The target is a tautomerase family protein from the Desulfovibrionaceae. Its binding site is a largely helical surface, where small and nonpolar side chains lie among a few polar and charged ones.

Target sequence: MPQVRINMIKGRSRAEKLAVSGVVRQAMASALGVPESGTNHRFVEFQREDWILPEGASERFVLIEATLFAGRSSQAKGDFYAAVTAGLTALGVPESDVLIVLIEGPRENWGLRGGQRADLIDMGYRVGV

The starting design is a 63-residue minibinder: SKDSILTKEESERLMKIYQGMIKIVHEKADANEGGKLFDEYMQLIADLIKIYQIISKIYKAFD

A model of the two together, with the target as the first chain:
């Protein structure tokens, strides 16, 4: 189960934030084979002055950081980036305002479901897409 | 048909229309935060985004 931080400048409504989360959730399912159930997303919102944005970025900038099990192909990752970017563009975020970072690790680096190592339990899906 | 049913120009125009519709539905969702229709508006936004993504793929395939 990927953990996602969605970093943005303060000012979006609850509906807007839920829509961004929904874009990521659906892209995780369609491109990376992650079930939509058990979404683990959190927003990190900044005052404008607390974030030195990349050149060319606007106040609509969104940084998506996802930690997930290793094993996805480069093609699957590319499909994920494309789906998220198109979904955010549908919401009015310019493509230049979208940055996505995947941070991968082996399953034993997750402790979950009562302190268990994730490599020792059935998570209900496969990573090799 | 197996060929694209949209021209590049039609695809671009539809993408703008869908962005506009999504913006309008967001305004309705904001006005109904905590209300009975909020989840329905959020589902509509999700469905409109899916359609936008399909049209975006068609648009980009013309390059």
């Amino acid at each position: 189960m990927p953990q996602v931080r969605i970093n943005m400048i303060k000012g979006r409504s609850r509906a807007e934030k839920l829509a961004v989360s929904g874009v990521v959730r659906q892209a995780m399912a369609s491109a990376l084979g992650v079930p939509e159930s058990g979404t683990n997303h959190r927003f990190v919102e900044f005052q404008r002055e607390d974030w030195i944005l990349p050149e060319g970025a606007s106040e609509r900038f969104v940084l998506i950081e996802a930690t997930l099990f290793a094993g996805r192909s480069s093609q699957a990752k590319g499909d994920f980036y494309a789906a998220v970017t198109a979904g955010l563009t549908a919401l009015g975020v310019p493509e230049s305002d979208v940055l996505i970072v995947l941070i991968e690790g082996p399953r034993e680096n997750w402790g979950l479901r009562g302190g268990q190592r994730a490599d020792l339990i059935d998570m209900g899906y496969r990573v090799g897409v | 048909s197996k060929d694209s049913i949209l021209t590049k120009e039609e695809s671009e125009r539809l993408m703008k229309i869908y962005q506009g519709m999504i913006k309008i539905v967001h305004e309705k969702a904001d006005a109904n935060e905590g209300g009975k229709l909020f989840d329905e508006y959020m589902q509509l936004i999700a469905d409109l985004i899916k359609i936008y993504q399909i049209i975006s793929k068609i648009y980009k395939a013309f390059d």

Nothing here has been measured, and every structure and effect on binding is a computational prediction.

The binder lays two helices, joined by a loop, across the target from Ser13 and Arg14 at one end to Glu95 at the other. Each round makes substitutions in the template, the best binder so far, and is compared with it. The residues they contact belong to the target.

The first round changes lysine 50 to glutamate and tyrosine 52 to histidine, both in the second helix. The lysine grazes Gln26, while the tyrosine rests on Ala86, Thr89 and Ala90. The variant is predicted to bind far more weakly. Glu50 finds no lasting partner and His52 keeps only Ala90, although the binder's Glu33 gains a salt bridge to Arg14. The smaller ring may cover the helix poorly, but the charge reversal could also contribute.

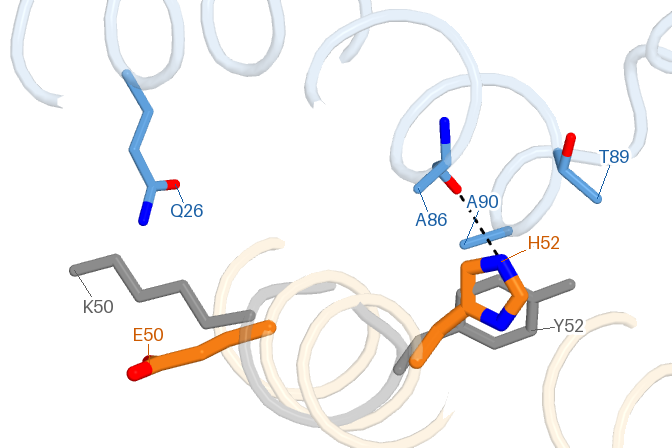
Tyrosine 52 to histidine and lysine 50 to glutamate, with old side chains gray, new ones orange, and target Gln26, Ala86, Thr89 and Ala90 blue. Only one of the repeated predictions is pictured each time, with dashes for its possible hydrogen bonds; a bond that most other predictions lack is treated as absent in the text.

Round two changes phenylalanine 38 to tyrosine and isoleucine 45 to tyrosine, in the same helix. Phe38 lies against Ala15 and Leu18, and Ile45 just reaches Ala19 and Leu91. Predicted binding is much weaker. No reliable docked arrangement emerges, perhaps because the added bulk cannot fit between the proteins.

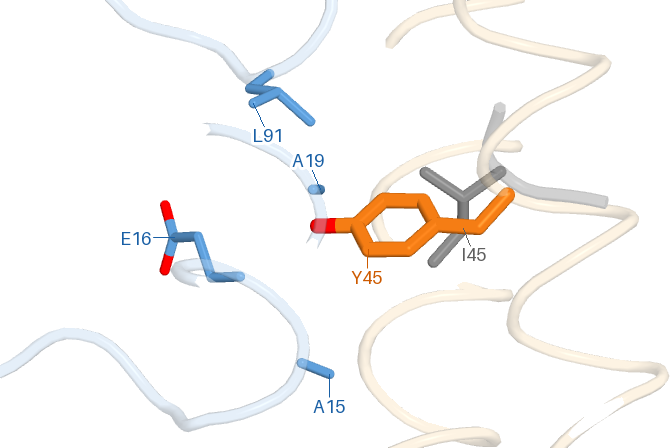
Isoleucine 45 to tyrosine, with target Ala15, Glu16, Ala19 and Leu91.

Round three moves to the first helix, with glutamine 19 to histidine and histidine 26 to phenylalanine. Gln19 hydrogen-bonds to the Thr89 backbone and touches Ala90, and His26 sits on Ala15 and Glu16. This pair is predicted to bind more weakly. His19 keeps the hydrogen bond but trades Ala90 for Gly92, while Phe26 adds Ala19 and Leu91. The binder's Asp30 gains a bond to the Ala15 backbone, but its Ile22 loses Ala90 and its Ile49 loses Val23 and Gly87. The new rings may shift the binder at the expense of existing packing.

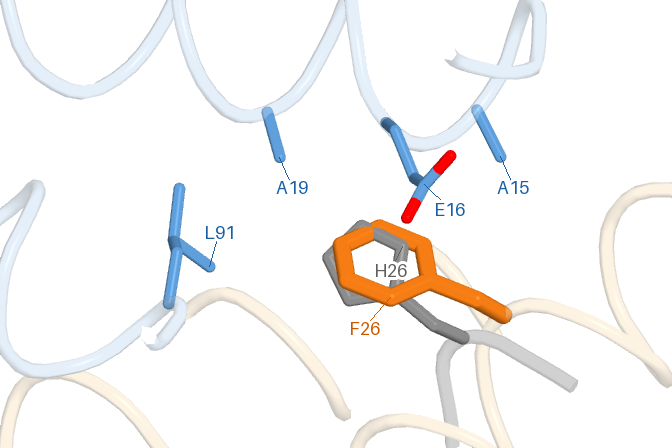
Histidine 26 to phenylalanine, with target Ala15, Glu16, Ala19 and Leu91.

Round four combines phenylalanine 38 to tyrosine, over Ala15 and Leu18, with serine 56 to asparagine, where the second helix skims Ala86. Binding is predicted to stay about the same, and the template stands. Tyr38 preserves the ring's contacts, Asn56 settles against Ala86, and the binder's Tyr52 gains a hydrogen bond to Thr89. Since Tyr38 is tolerated here, Tyr45 becomes the likelier problem in round two.

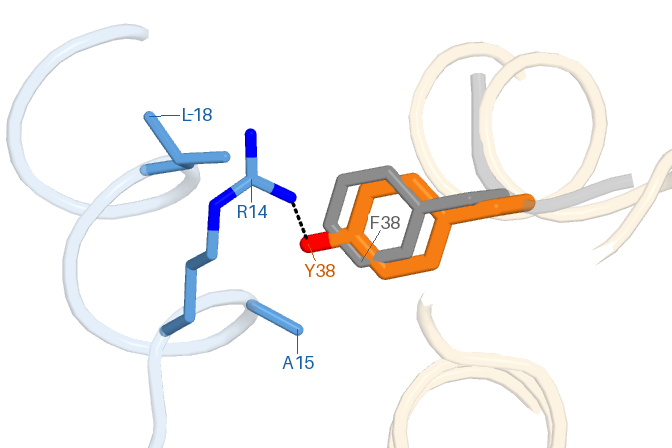
Phenylalanine 38 to tyrosine, with target Arg14, Ala15 and Leu18.

In round five, methionine 42 to leucine replaces a second-helix residue nestled against Ala15, Leu18 and Ala19. The model predicts far weaker binding and cannot place the binder with confidence. Both side chains are nonpolar, so shape probably matters: leucine is shorter and branched, whereas methionine can bend to follow the surface.

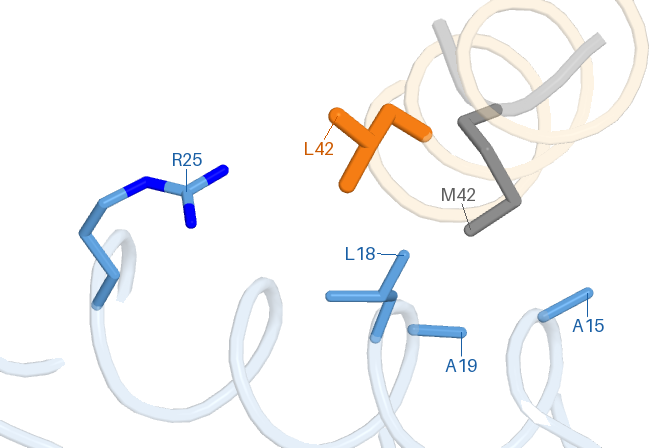
Methionine 42 to leucine, overlaid on the template's pose, with target Ala15, Leu18, Ala19 and Arg25.

Round six changes glycine 35 to serine, at a loop position with no persistent target contact. The variant is predicted to bind more tightly and becomes the template. Ser35 makes no lasting contact either, so the interface offers no explanation. Serine is less flexible than glycine and might steady the connection between the helices.

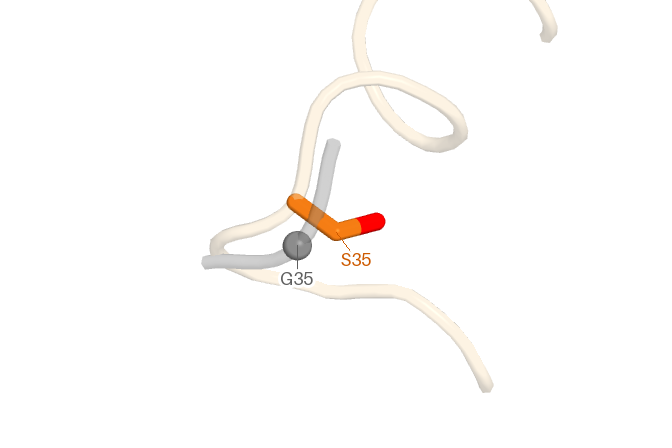
Glycine 35 to serine, with no target residue near enough to draw.

Round seven pairs histidine 26 to tyrosine with glutamate 33 to arginine. The histidine touches Ala15 and Glu16, and the glutamate, in the loop, lies against Arg14. Much weaker binding is predicted. Tyr26 leaves both partners for Leu91, while Arg33 stays beside Arg14. A poorly fitting ring and repulsion between positive charges are both plausible causes.

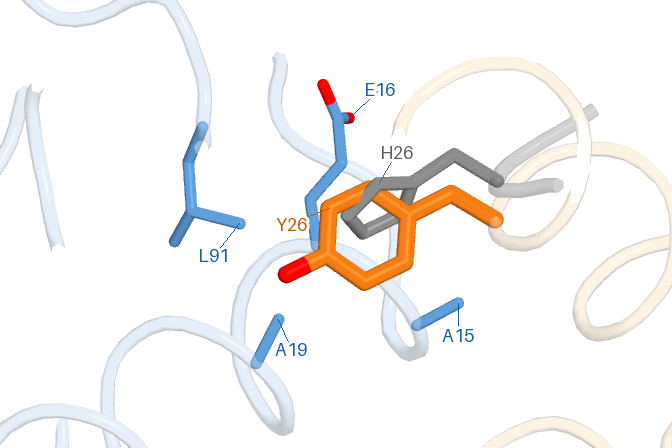
Histidine 26 to tyrosine, with target Ala15, Glu16, Ala19 and Leu91.

Round eight tests isoleucine 49 to tyrosine, where the second helix meets Val23, Ala90 and Leu91. It is predicted to bind far more weakly. Tyr49 retains Val23 and hydrogen-bonds to Gln26 and the backbone of Gly22 and Val23, but gives up Ala90 and Leu91. The binder's Ile22 picks up Leu91. Evidently new hydrogen bonds need not repay the loss of a snug nonpolar fit.

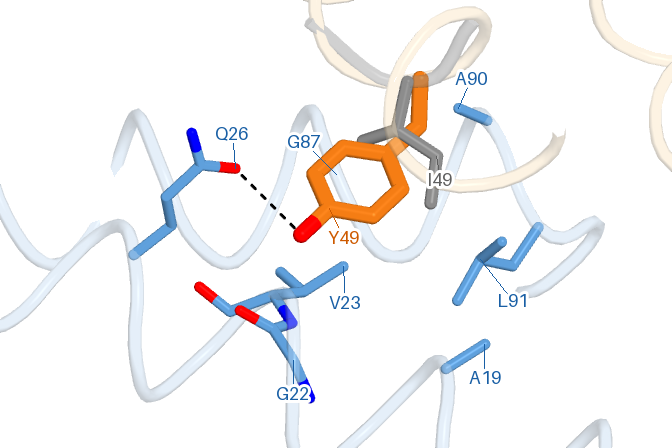
Isoleucine 49 to tyrosine, with target Gly22, Val23, Gln26, Ala90 and Leu91.

Round nine makes the substitution alanine 29 to glutamate, at a first-helix position that brushes Ala15. Predicted binding weakens sharply, and the docking becomes uncertain. There may be too little room for a longer, charged side chain.

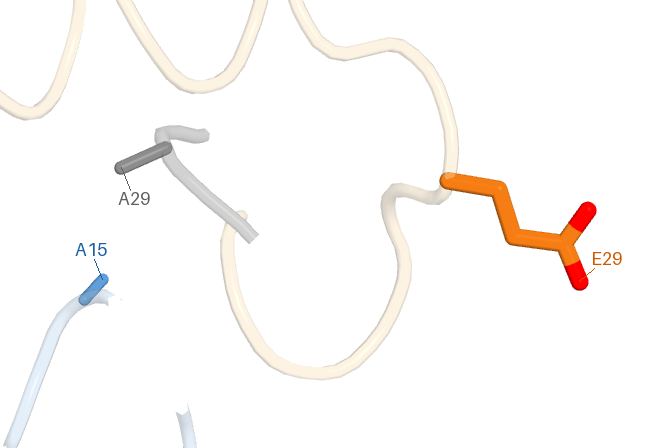
Alanine 29 to glutamate, overlaid on the template's pose, with target Ala15.

Round ten changes alanine 29 to valine, beside Ala15, and glutamate 33 to aspartate, beside Arg14. This variant is also predicted to bind much more weakly, with no dependable placement. Valine may crowd its neighbor, and aspartate, though still acidic, may fall short of the arginine. Their effects cannot be separated.

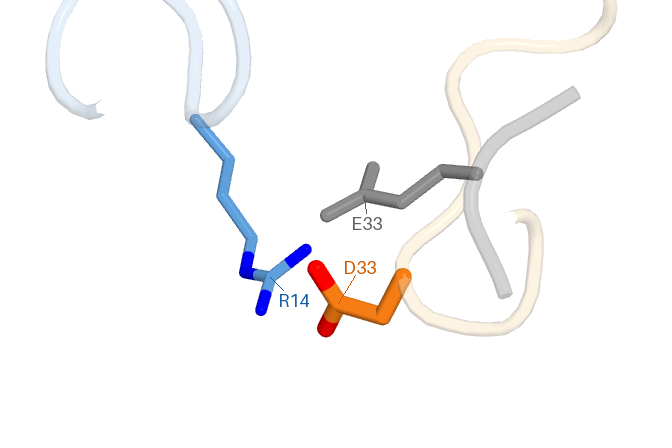
Glutamate 33 to aspartate, overlaid on the template's pose, with target Arg14.

In round eleven, phenylalanine 38 to leucine alters the residue covering Ala15 and Leu18. The design is predicted to bind more weakly. Leu38 holds no steady contact, whereas tyrosine kept both partners, suggesting that this position needs an aromatic ring's reach.

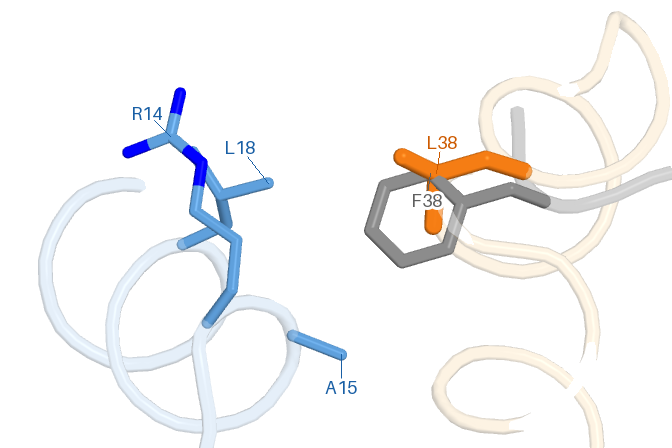
Phenylalanine 38 to leucine, with target Arg14, Ala15 and Leu18.

Round twelve changes aspartate 47 to asparagine, at a second-helix position that does not engage the target. Predicted binding is essentially unchanged, so the template is kept. Asn47 also stays clear, and the charge seems to matter little.

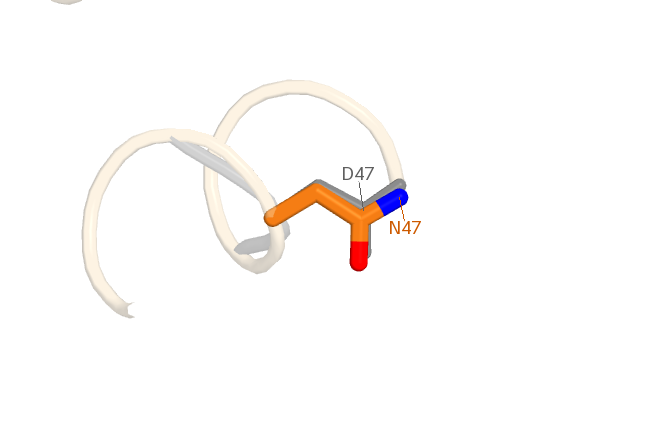
Aspartate 47 to asparagine, with no target residue near enough to draw.

Round thirteen combines aspartate 30 to glutamate with tyrosine 52 to lysine. Asp30, in the first helix, hydrogen-bonds to Ser13. Tyr52 covers Ala86, Thr89 and Ala90, and in this template also hydrogen-bonds to Thr89. The prediction is for far weaker binding. No trustworthy complex forms, possibly because glutamate overshoots Ser13, because lysine lacks the ring's broad face, or both.

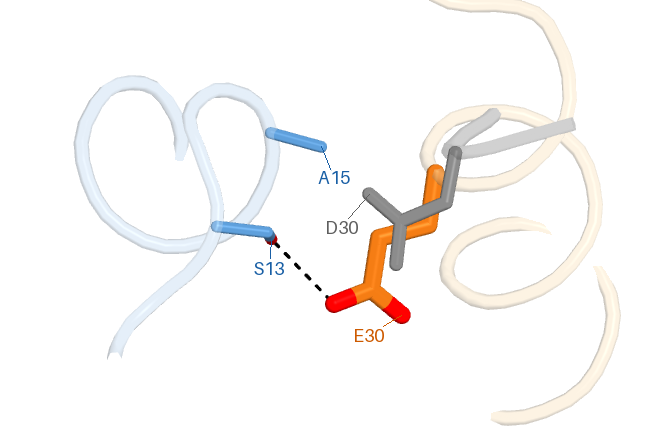
Aspartate 30 to glutamate, with target Ser13 and Ala15.

Round fourteen tries lysine 50 to tyrosine, where the lysine now leans on Gln26. The variant is predicted to bind about as tightly as the template and is not adopted. Tyr50 loses the contact, which therefore appears dispensable.

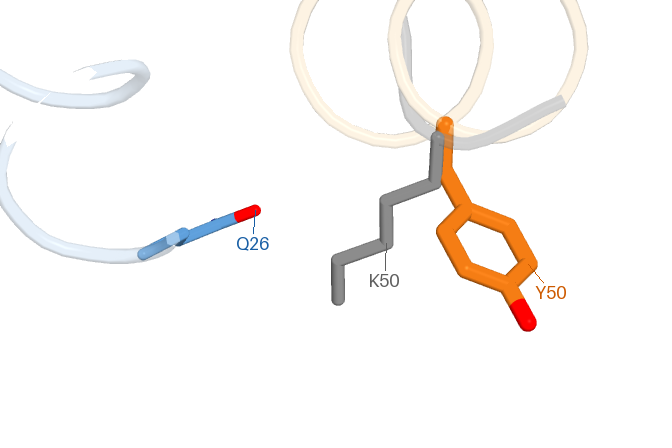
Lysine 50 to tyrosine, with target Gln26.

Round fifteen changes isoleucine 22 to phenylalanine and alanine 29 to tyrosine. These first-helix residues rest on Ala90 and graze Ala15, respectively. Binding is predicted to be much weaker, and the binder's position is unresolved. Either ring might hold the helix off the target, though crowding at position 29 would fit the glutamate and valine results too.

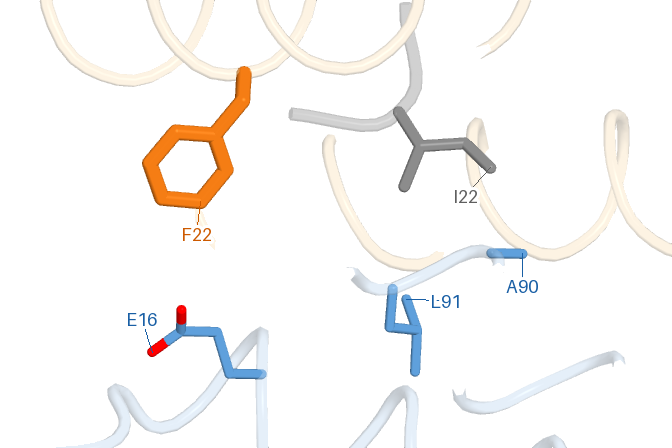
Isoleucine 22 to phenylalanine, overlaid on the template's pose, with target Glu16, Ala90 and Leu91.

Round sixteen brings histidine 26 to isoleucine and glycine 34 to serine. The histidine contacts Ala15 and Glu16, while the loop glycine has no steady partner. Together they are predicted to bind more tightly, and both are carried forward. Ile26 touches only Glu16, and Ser34 stays off the target. The binder's Asp30 gains a hydrogen bond to the Ala15 backbone, while its Tyr52 lets go of Ala86. A compact side chain may seat the helix better, or serine may firm up the loop; neither is tested alone.

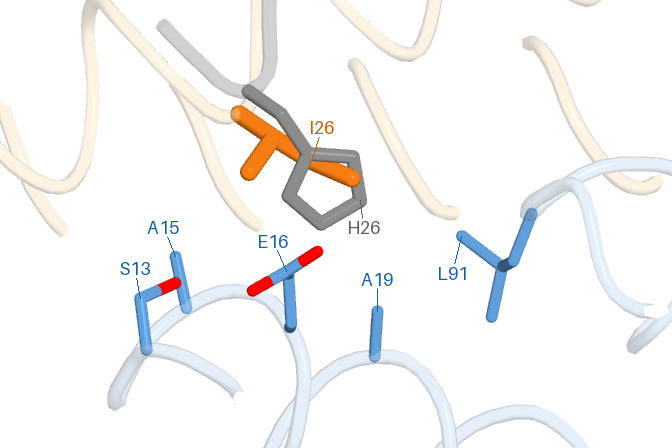
Histidine 26 to isoleucine, with target Ser13, Ala15, Glu16, Ala19 and Leu91.

This is the best design overall, carrying Ile26, Ser34 and Ser35. It is predicted to bind far more tightly than the start, with a confidently modelled interface.

Final sequence: SKDSILTKEESERLMKIYQGMIKIVIEKADANESSKLFDEYMQLIADLIKIYQIISKIYKAFD

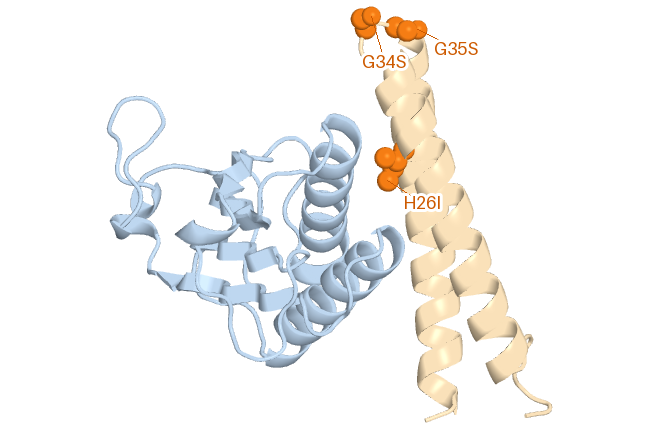
The final complex, with the target pale blue, the binder pale orange, and side chains that differ from the start as orange spheres.

For this target, the predictions favor closely fitted nonpolar side chains: flexible methionine at binder position 42 against Ala15, Leu18 and Ala19, isoleucine at 49 against Val23, Ala90 and Leu91, and an aromatic ring at 38 over Ala15 and Leu18. Paired substitutions suggest, less firmly, keeping tyrosine at 52 over Thr89 and Ala90, and isoleucine at 22, 26 and 45. Serine is favored in the loop at 35, and possibly at 34.

Polar contacts frame this core in the model. The binder's Asp30 bonds to Ser13 and the Ala15 backbone, and its Glu33 pairs with Arg14. Its Gln19 and Gln53 bond to the backbone of Thr89 and Ala83, respectively, and its Lys60 pairs with Glu95, although Gln53 and Lys60 are never varied. The predictions argue against anything larger than alanine at 29, leucine at 38 or 42, and tyrosine at 49. More tentatively, they discourage large rings at 22, 26 and 45, and a positive charge facing the target's Arg14.